The target is an Immunity protein 30 domain-containing protein from an unclassified Streptomyces.

Target sequence: MDAITAECVVAEFMRQVPGARDVLDDIRERDPGLGDDWERGNAPDLLEFFLSAFSGPVLLPLLQDESATPDDLEPCFRYLEGLCLNEETYFRSSVEFGILEQFLESREMVLRAYARSLPKTRERVTGMLSQYPDTYAGIRGDLDSVDGV

Starting minibinder sequence: MRRRRRRRRSRRLLILIQRMLRRFEEVLEELRRGRERGGDRRERRERIRNFLDWFDRHVDVIERMGPDDPDFRDLFRQLERVRKSLVALLDD

This is the structural model for those sequences.
Amino acid sequence: MDAITAECVVAEFMRQVPGARDVLDDIRERDPGLGDDWERGNAPDLLEFFLSAFSGPVLLPLLQDESATPDDLEPCFRYLEGLCLNEETYFRSSVEFGILEQFLESREMVLRAYARSLPKTRERVTGMLSQYPDTYAGIRGDLDSVDGV
Amino acid sequence: MRRRRRRRRSRRLLILIQRMLRRFEEVLEELRRGRERGGDRRERRERIRNFLDWFDRHVDVIERMGPDDPDFRDLFRQLERVRKSLVALLDD
């Protein structure tokens, strides 16, 4: 699996994430200039794109949907793994704040996301949690159980 | 429906700013101690520069996306004060 570049973020979103077209159409309806820029293949403002197109309208709702299956989540976590492989500082921080930090909305969301995550994403989530010692301590046992399975 | 999405986005942005502020304060405290685990001064300064590079870009995005809201404005003022303190340590 190759790291996703800033120039390919939108194209890979469209290719890998179910419902991406509906999301981008909705954005274009509200902000035609922004939607047109993103679909032209220009590198987006990464934090804005992740919050507005991916984590907000697709990933977090799926993680909160008790009826969503591992198969429903798999395409999102495959896309996320490609994002997490990009080590450029700004890209890395955009993924962390635009996506990974959003999992901390609840204990259940973090656990579900971790369970569905591929290896680099799991590494990134654990690294993020280590920066919040009280939160990490409170969830550590459940994370260890996921890893032991 | 569109207003519900905007409200969810605003709440998530508020939480994000609070987490950024928390991380910023932790970095500032670590640097003020100046000797965490025999700390390498050059590495700490490089870490500050890298942190500020992405931090400023993210703050600009969140400020543009965020509502005109007293809670947001207050958090941005707090971020600015902590940023100023961190920059002062970098110049030292």

All structures and binding effects described here are computed, and none has been measured.

Q: After the mutations Arg12Ser, His58Leu and Val61Trp, how well does the starting binder bind?

A: Far less well, by prediction. In the starting design, binder Arg12 forms a salt bridge with target Glu105, binder His58 hydrogen-bonds to target Ser93, and binder Val61 rests against target Leu47 and Glu48. Serine and leucine cannot reproduce that charge pairing and hydrogen bond, and tryptophan may be too bulky, but the variant has no reliable modelled placement to confirm this. The starting design remains the incumbent, the best so far and the basis of the next trial.

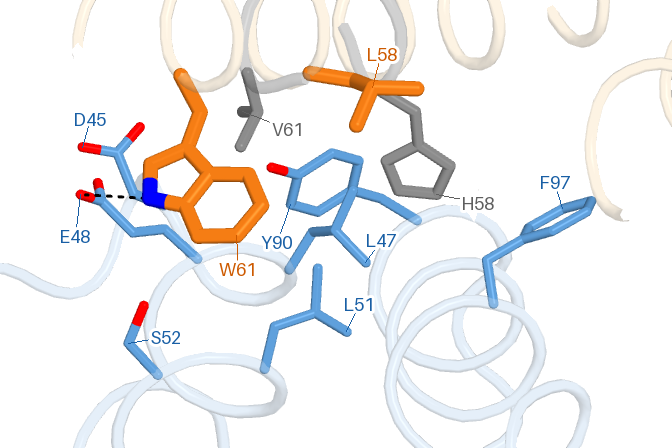
His58Leu and Val61Trp, with old side chains in gray, new ones in orange, and target residues including Leu47, Glu48 and Tyr90 in blue. In every panel, a dashed line is a polar contact in that particular model; the discussion ignores those that don't recur across predictions.

Q: Do Arg2Glu, Arg12His and His58Tyr make the binder bind the target better?

A: No, predicted binding is much worse. Binder position 2 has little contact to lose, while His12 replaces the salt bridge to target Glu105 with a hydrogen bond. On the binder's second helix, Tyr58 hydrogen-bonds to target Ser93 and Ser94, but its neighbours Trp54 and Ile62 lose packing. The larger ring may make its bonds at their expense.

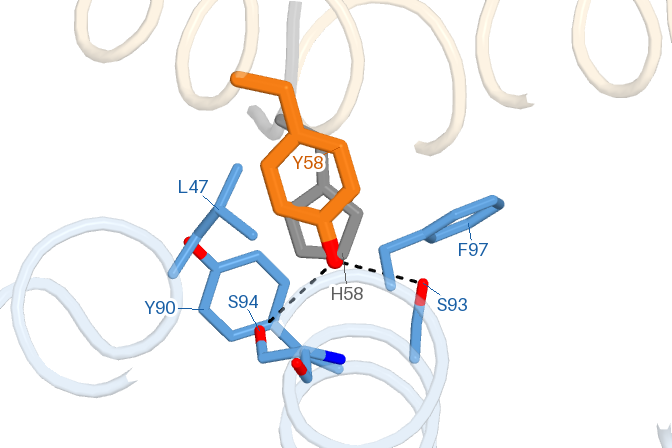
His58Tyr among target Leu47, Tyr90, Ser93, Ser94 and Phe97.

Q: Would Leu16Phe, Arg23Pro and Arg64Trp tighten or loosen the grip on the target?

A: Loosen it greatly, the prediction says, and no dependable bound arrangement emerges. The incumbent's Leu16 lies against target Leu51 and Phe97, its Arg23 pairs with target Glu96 and Glu101, and its Arg64 with target Asp45 and Glu48. The mutations remove those positive partners, and proline probably also disrupts the binder's first helix.

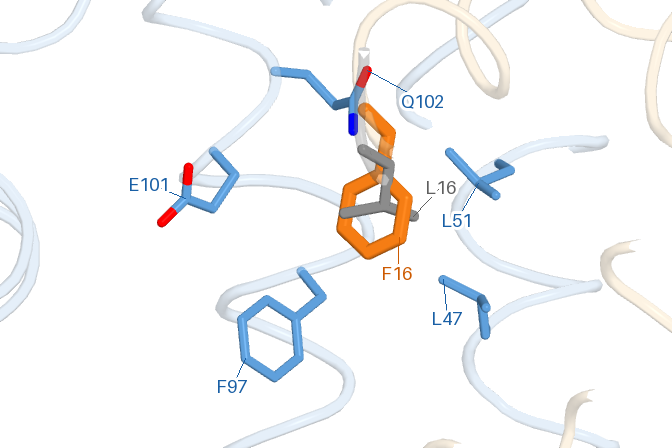
Leu16Phe with target Leu47, Leu51, Phe97, Glu101 and Gln102.

Q: In which direction do Arg19Thr, Glu26Asn and His58Phe push binding?

A: Downward, as computed. Binder Arg19 forms a salt bridge with target Glu101 and hydrogen-bonds to the backbone of target Leu104, whereas the short threonine only grazes the surface. Binder Phe58 still packs on target Leu47 and Tyr90 but cannot hydrogen-bond to Ser93. Little contact is at stake at binder position 26, so the lost polar bonds are a plausible cause.

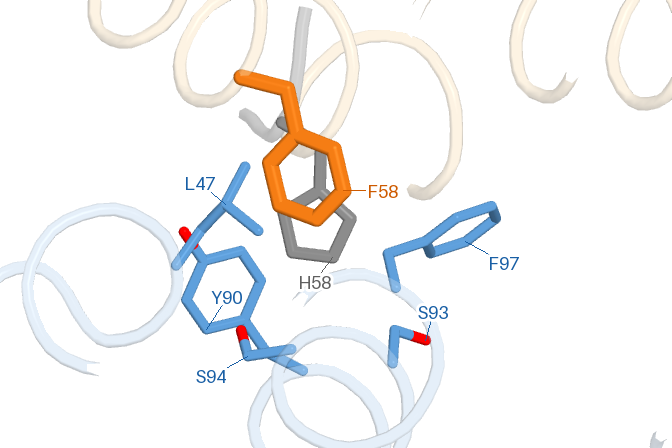
His58Phe beside target Leu47, Tyr90, Ser93 and Phe97.

Q: With Asn50Glu and Ser85Gly, how well does the binder bind?

A: Far better than before, by prediction, and this variant becomes the incumbent. The contacts do not explain so large a gain. Binder Glu50 just brushes target Thr89, where asparagine had no lasting contact, and position 85 on the third helix engages the target in neither form. Elsewhere, binder Val61 gains packing on target Asp45, while binder His58 and Ile62 ease off target Leu47.

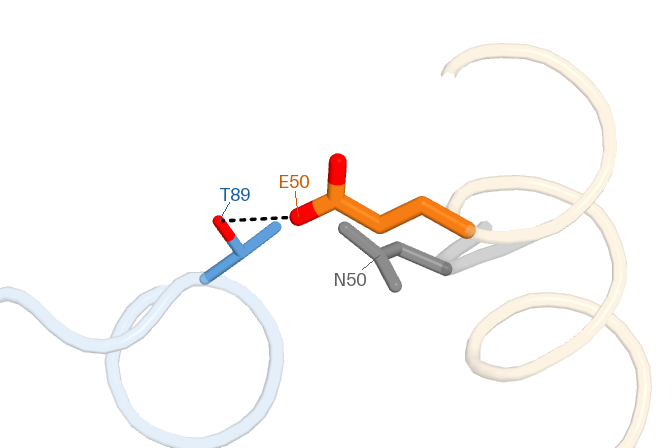
Asn50Glu near target Thr89, with the old binder overlaid on the new pose.

Q: Do Ile62Val and Arg64Gln improve binding?

A: No, it is expected to fall sharply. Binder position 62 only skims target Leu47 with either side chain. The clearer change is at binder position 64, where neutral glutamine gives up the salt bridges to target Asp45 and Glu48 and hardly reaches the latter. This suggests that the acidic patch needs a positive partner.

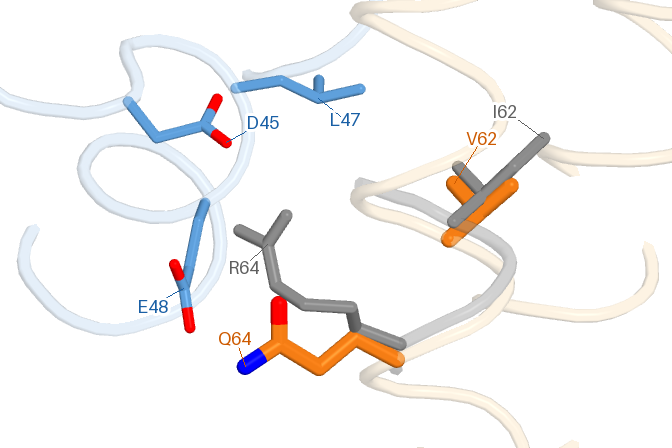
Arg64Gln and Ile62Val with target Asp45, Leu47 and Glu48.

Q: Would Arg22Phe, Phe24Leu and Arg64Lys tighten or loosen the grip?

A: Loosen it a great deal, in a prediction that cannot place the binder with any certainty. The incumbent's Arg22 and Phe24 touch target Tyr132 and Phe97 only lightly, while its Arg64 bridges target Asp45 and Glu48. Lysine keeps the charge but lacks arginine's broad, branched tip, which may matter for spanning those acids. The other mutations could also be responsible.

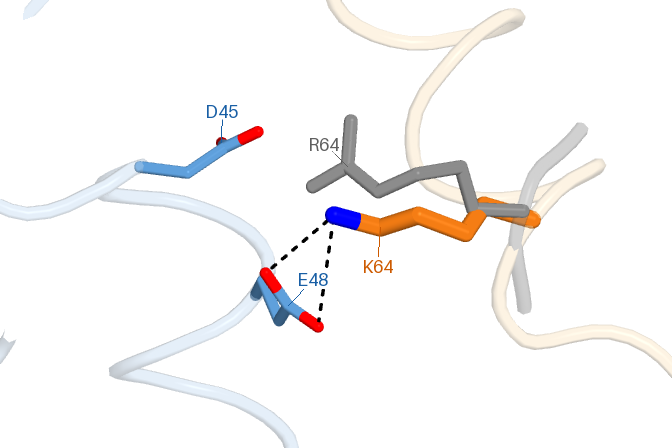
Arg64Lys beside target Asp45 and Glu48.

Q: Which way do Leu16Met, Arg23Asn and Arg57Trp move binding?

A: Steeply downward, as modelled, and the binder sits differently. Its Met16 adds target Leu47 and Gln102 to the leucine's contacts, and its Trp57 lies on target Arg92, Ser93 and Glu96 instead of Tyr90. Binder Asn23 meets target Tyr132, giving up the arginine's salt bridge to Glu96 and hydrogen bond to Gln131. The new contacts apparently fail to make up for the original arrangement.

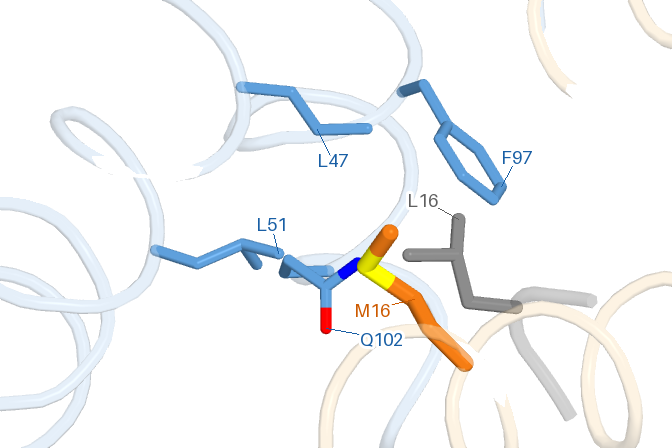
Leu16Met among target Leu47, Leu51, Phe97 and Gln102.

Q: After Arg12Val and His58Trp, how well does the binder bind?

A: Much less well, by prediction, with no trustworthy pose to inspect. Valine cannot keep binder Arg12's salt bridge to target Glu105. The incumbent's His58 nestles among target Tyr90, Ser93, Ser94 and Phe97, a site that may be too small for tryptophan.

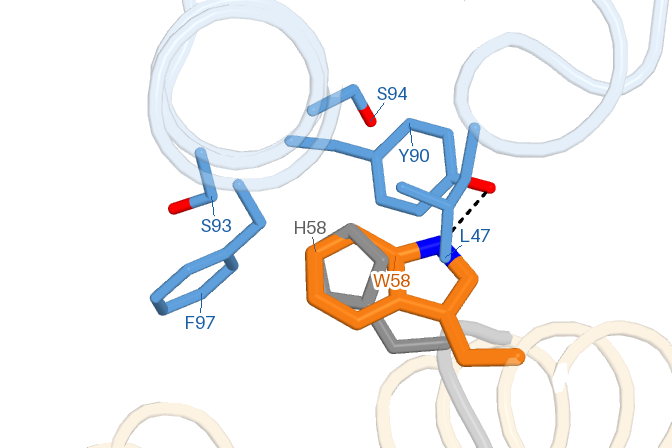
His58Trp with target Tyr90, Ser93, Ser94 and Phe97.

Q: Do Leu16Asp, Arg19Thr and Arg22Asn make the binder bind better?

A: No, computed binding is far worse, and the binder's placement is uncertain. Aspartate puts a charge where binder Leu16 meets the hydrophobic target residues Leu51 and Phe97, which is likely to be costly. Threonine also removes binder Arg19's salt bridge to target Glu101, while binder Arg22 has only a faint contact to lose.

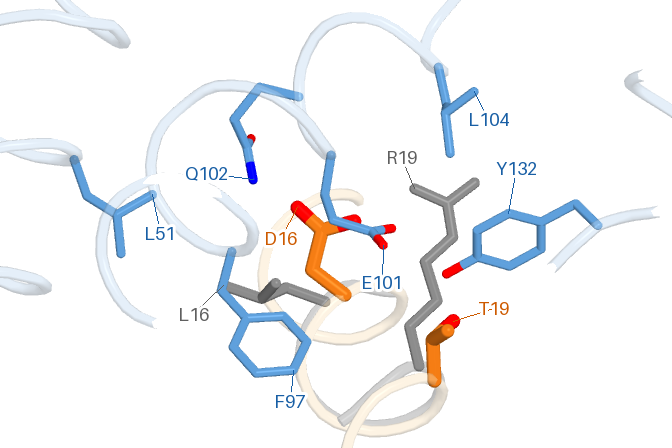
Leu16Asp and Arg19Thr, with the variant overlaid on the earlier pose, near target Leu51, Phe97, Glu101 and Leu104.

Q: Would Arg9Asp, Val61Thr and Ile62Val tighten or loosen the grip?

A: Tighten it, by prediction, and all three pass into the new incumbent. Threonine is about the size of valine, so binder Thr61 keeps the packing on target Asp45, Leu47 and Glu48 while adding a hydrogen bond to Asp45. Binder His58 also regains its packing on target Leu47. The binder's position 9 still has no stable contact and its position 62 stays marginal, making threonine the likeliest contributor, though it is not tested alone.

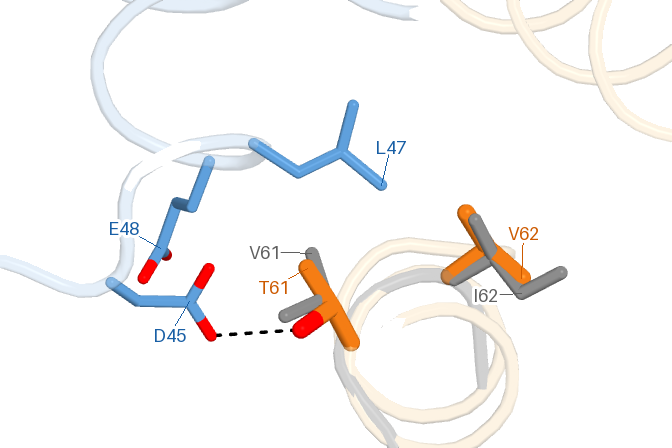
Val61Thr and Ile62Val beside target Asp45, Leu47 and Glu48.

Q: In which direction do Arg57Leu, His58Tyr and Met65Ala push binding?

A: Downward, as predicted for a binder that now adopts another pose. Its Tyr58 keeps only target Phe97 of the histidine's partners, and its Leu57 leaves target Tyr90 for Ser93 and Phe97. Binder Ala65 meets target Leu47, where methionine covered Glu48 and Leu51. Together, the original side chains seem to hold the second helix in place.

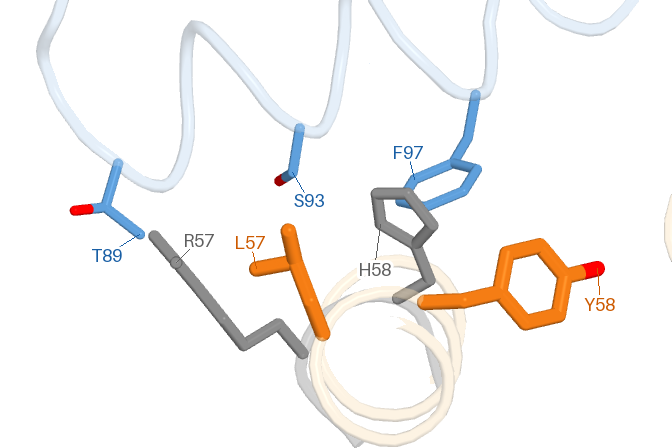
His58Tyr and Arg57Leu near target Thr89, Ser93 and Phe97, with the old binder overlaid on the new pose.

Q: After Met20Leu, Glu26Leu and His58Ile, how well does the binder bind?

A: It is expected to bind less well than the incumbent. Binder Leu20 packs on target Phe97 as methionine does, and binder position 26 has no steady partner either way. Binder Ile58 retains target Leu47 and Tyr90 but loses Ser93, Ser94 and Phe97, hydrogen bond included, which is the most visible explanation.

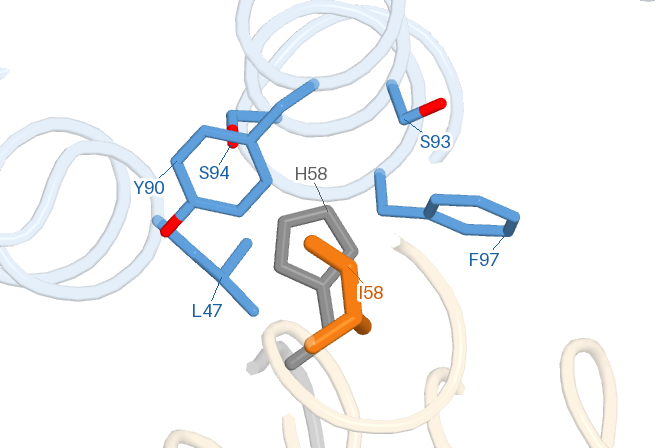
His58Ile among target Leu47, Tyr90, Ser93, Ser94 and Phe97.

Q: Do Arg2Met, Arg22Ile and Thr61Ala strengthen binding?

A: No, modelled binding weakens. Binder Ala61 keeps only its contact with target Leu47 and has no hydroxyl to offer Asp45. Binder Ile22 loses the arginine's packing on target Tyr132, and binder Arg19 loses its salt bridge to target Glu101. Arg2Met removes a positive charge near target Arg30, but any relief from repulsion appears too small to compensate.

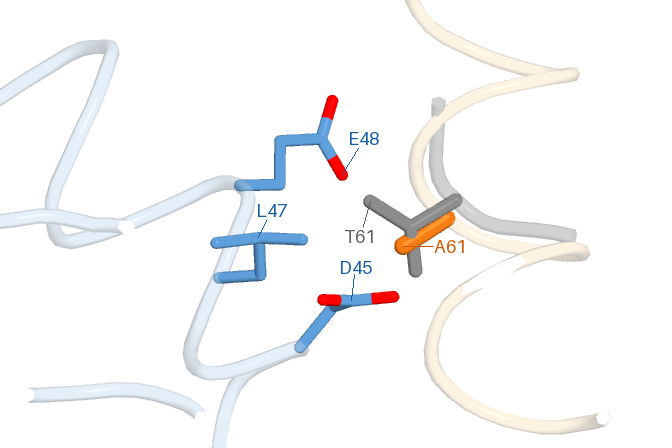
Thr61Ala with target Asp45, Leu47 and Glu48.

Q: Would Gln18Glu, Phe24Tyr and Trp54Ala tighten or loosen the grip?

A: Tighten it, as computed, making this variant the incumbent. Binder Ala54 keeps target Tyr90 but gives up the tryptophan's contacts with Ser93 and Phe97, while binder Tyr24 now settles against that same Phe97. The binder's Phe51 and Arg19 gain packing on target Thr89 and Glu101 respectively, and its His58 switches its hydrogen bond from target Ser93 to Ser94. Binder position 18 stays out of the interface. Removing the bulky ring may let neighbours fit more closely, although no single mutation can be credited.

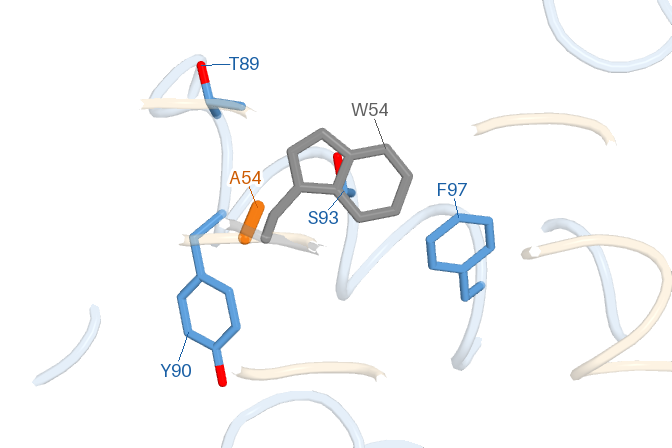
Trp54Ala beside target Thr89, Tyr90, Ser93 and Phe97.

Q: Which way do Glu50Ser and His58Asp push binding?

A: Downward, by prediction. Binder Ser50 keeps the glutamate's hydrogen bond to target Thr89 but not its packing. Binder Asp58 hydrogen-bonds to target Ser93 instead of Ser94 and loses Tyr90. The binder's Tyr24 and Ala54 pick up contacts, but these may be outweighed by the lost packing and by a charge set against target Leu47 and Phe97.

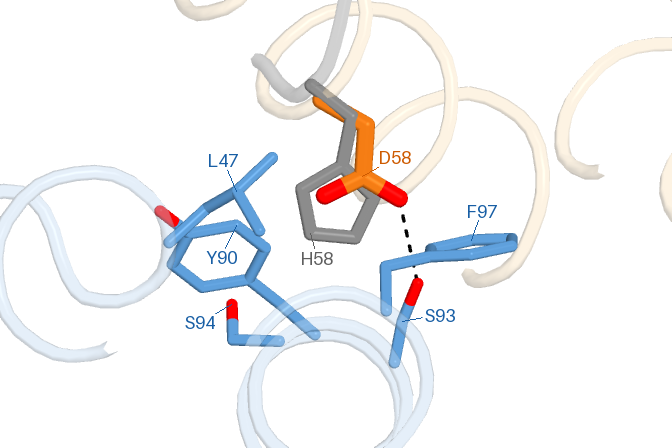
His58Asp among target Leu47, Tyr90, Ser93, Ser94 and Phe97.

Q: After Arg22His, Glu26Asn and Phe51Tyr, how well does the binder bind?

A: About as well as before, by prediction, so the incumbent stays. Binder His22 and Tyr51 preserve the packing on target Tyr132 and Thr89 respectively, and binder His22 and Asn26 add hydrogen bonds to target Gln131. Those bonds may do little more than replace bonds to water.

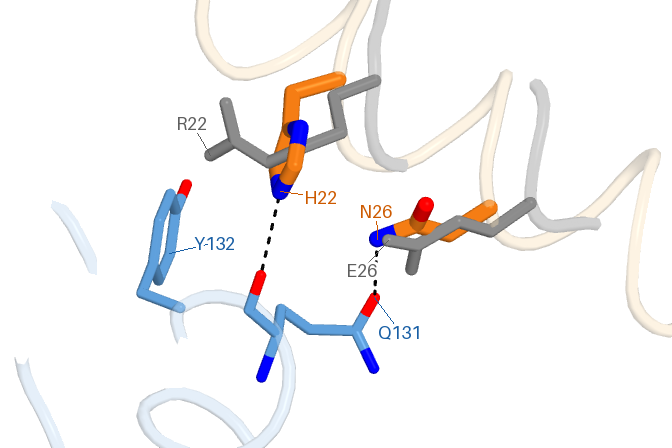
Arg22His and Glu26Asn with target Gln131 and Tyr132.

The best design overall carries Arg9Asp, Gln18Glu, Phe24Tyr, Asn50Glu, Trp54Ala, Val61Thr, Ile62Val and Ser85Gly. It is predicted to bind far better than the starting design, with a confidently modelled interface.

Final sequence: MRRRRRRRDSRRLLILIERMLRRYEEVLEELRRGRERGGDRRERRERIREFLDAFDRHVDTVERMGPDDPDFRDLFRQLERVRKGLVALLDD

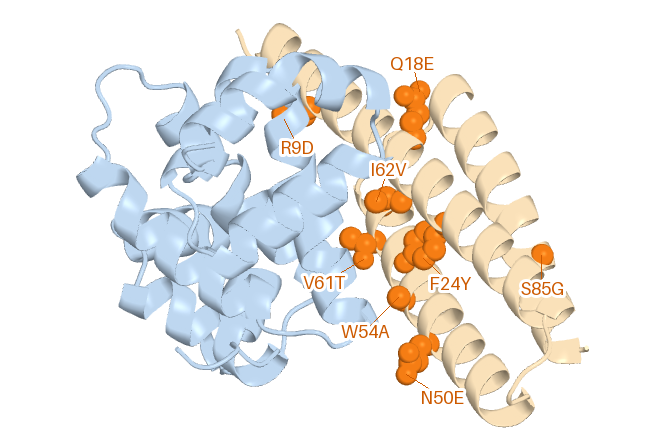
The whole final complex, with the target in pale blue, the binder in pale orange, and side chains that differ from the start as orange spheres.

Against this target, the predictions favor a binder that covers a hydrophobic patch and meets the surrounding acids with arginines. On the binder's first helix, Leu16 covers target Leu51, and Met20 and Tyr24 cover target Phe97. Binder Arg12 pairs with target Glu105, binder Arg23 with target Glu96 and Glu101, and binder Arg19 reaches target Glu101 and Leu104.

On the second helix, they favor histidine at 58, a compact ring that can both pack and hydrogen-bond to a target serine. They also favor a small hydroxyl-bearing side chain at 61 for target Asp45, arginine at 64 for target Asp45 and Glu48, and methionine at 65 for target Glu48 and Leu51. Glutamate at 50 and alanine at 54 belong to favorable combinations, the latter alongside Tyr24.

The predictions disfavor removing the salt-bridging arginines, replacing His58, placing a charge at binder position 16, putting proline in the first helix, and using either tryptophan or alanine at 61. Every trial changes several residues at once, so each of these preferences is an inference from combinations.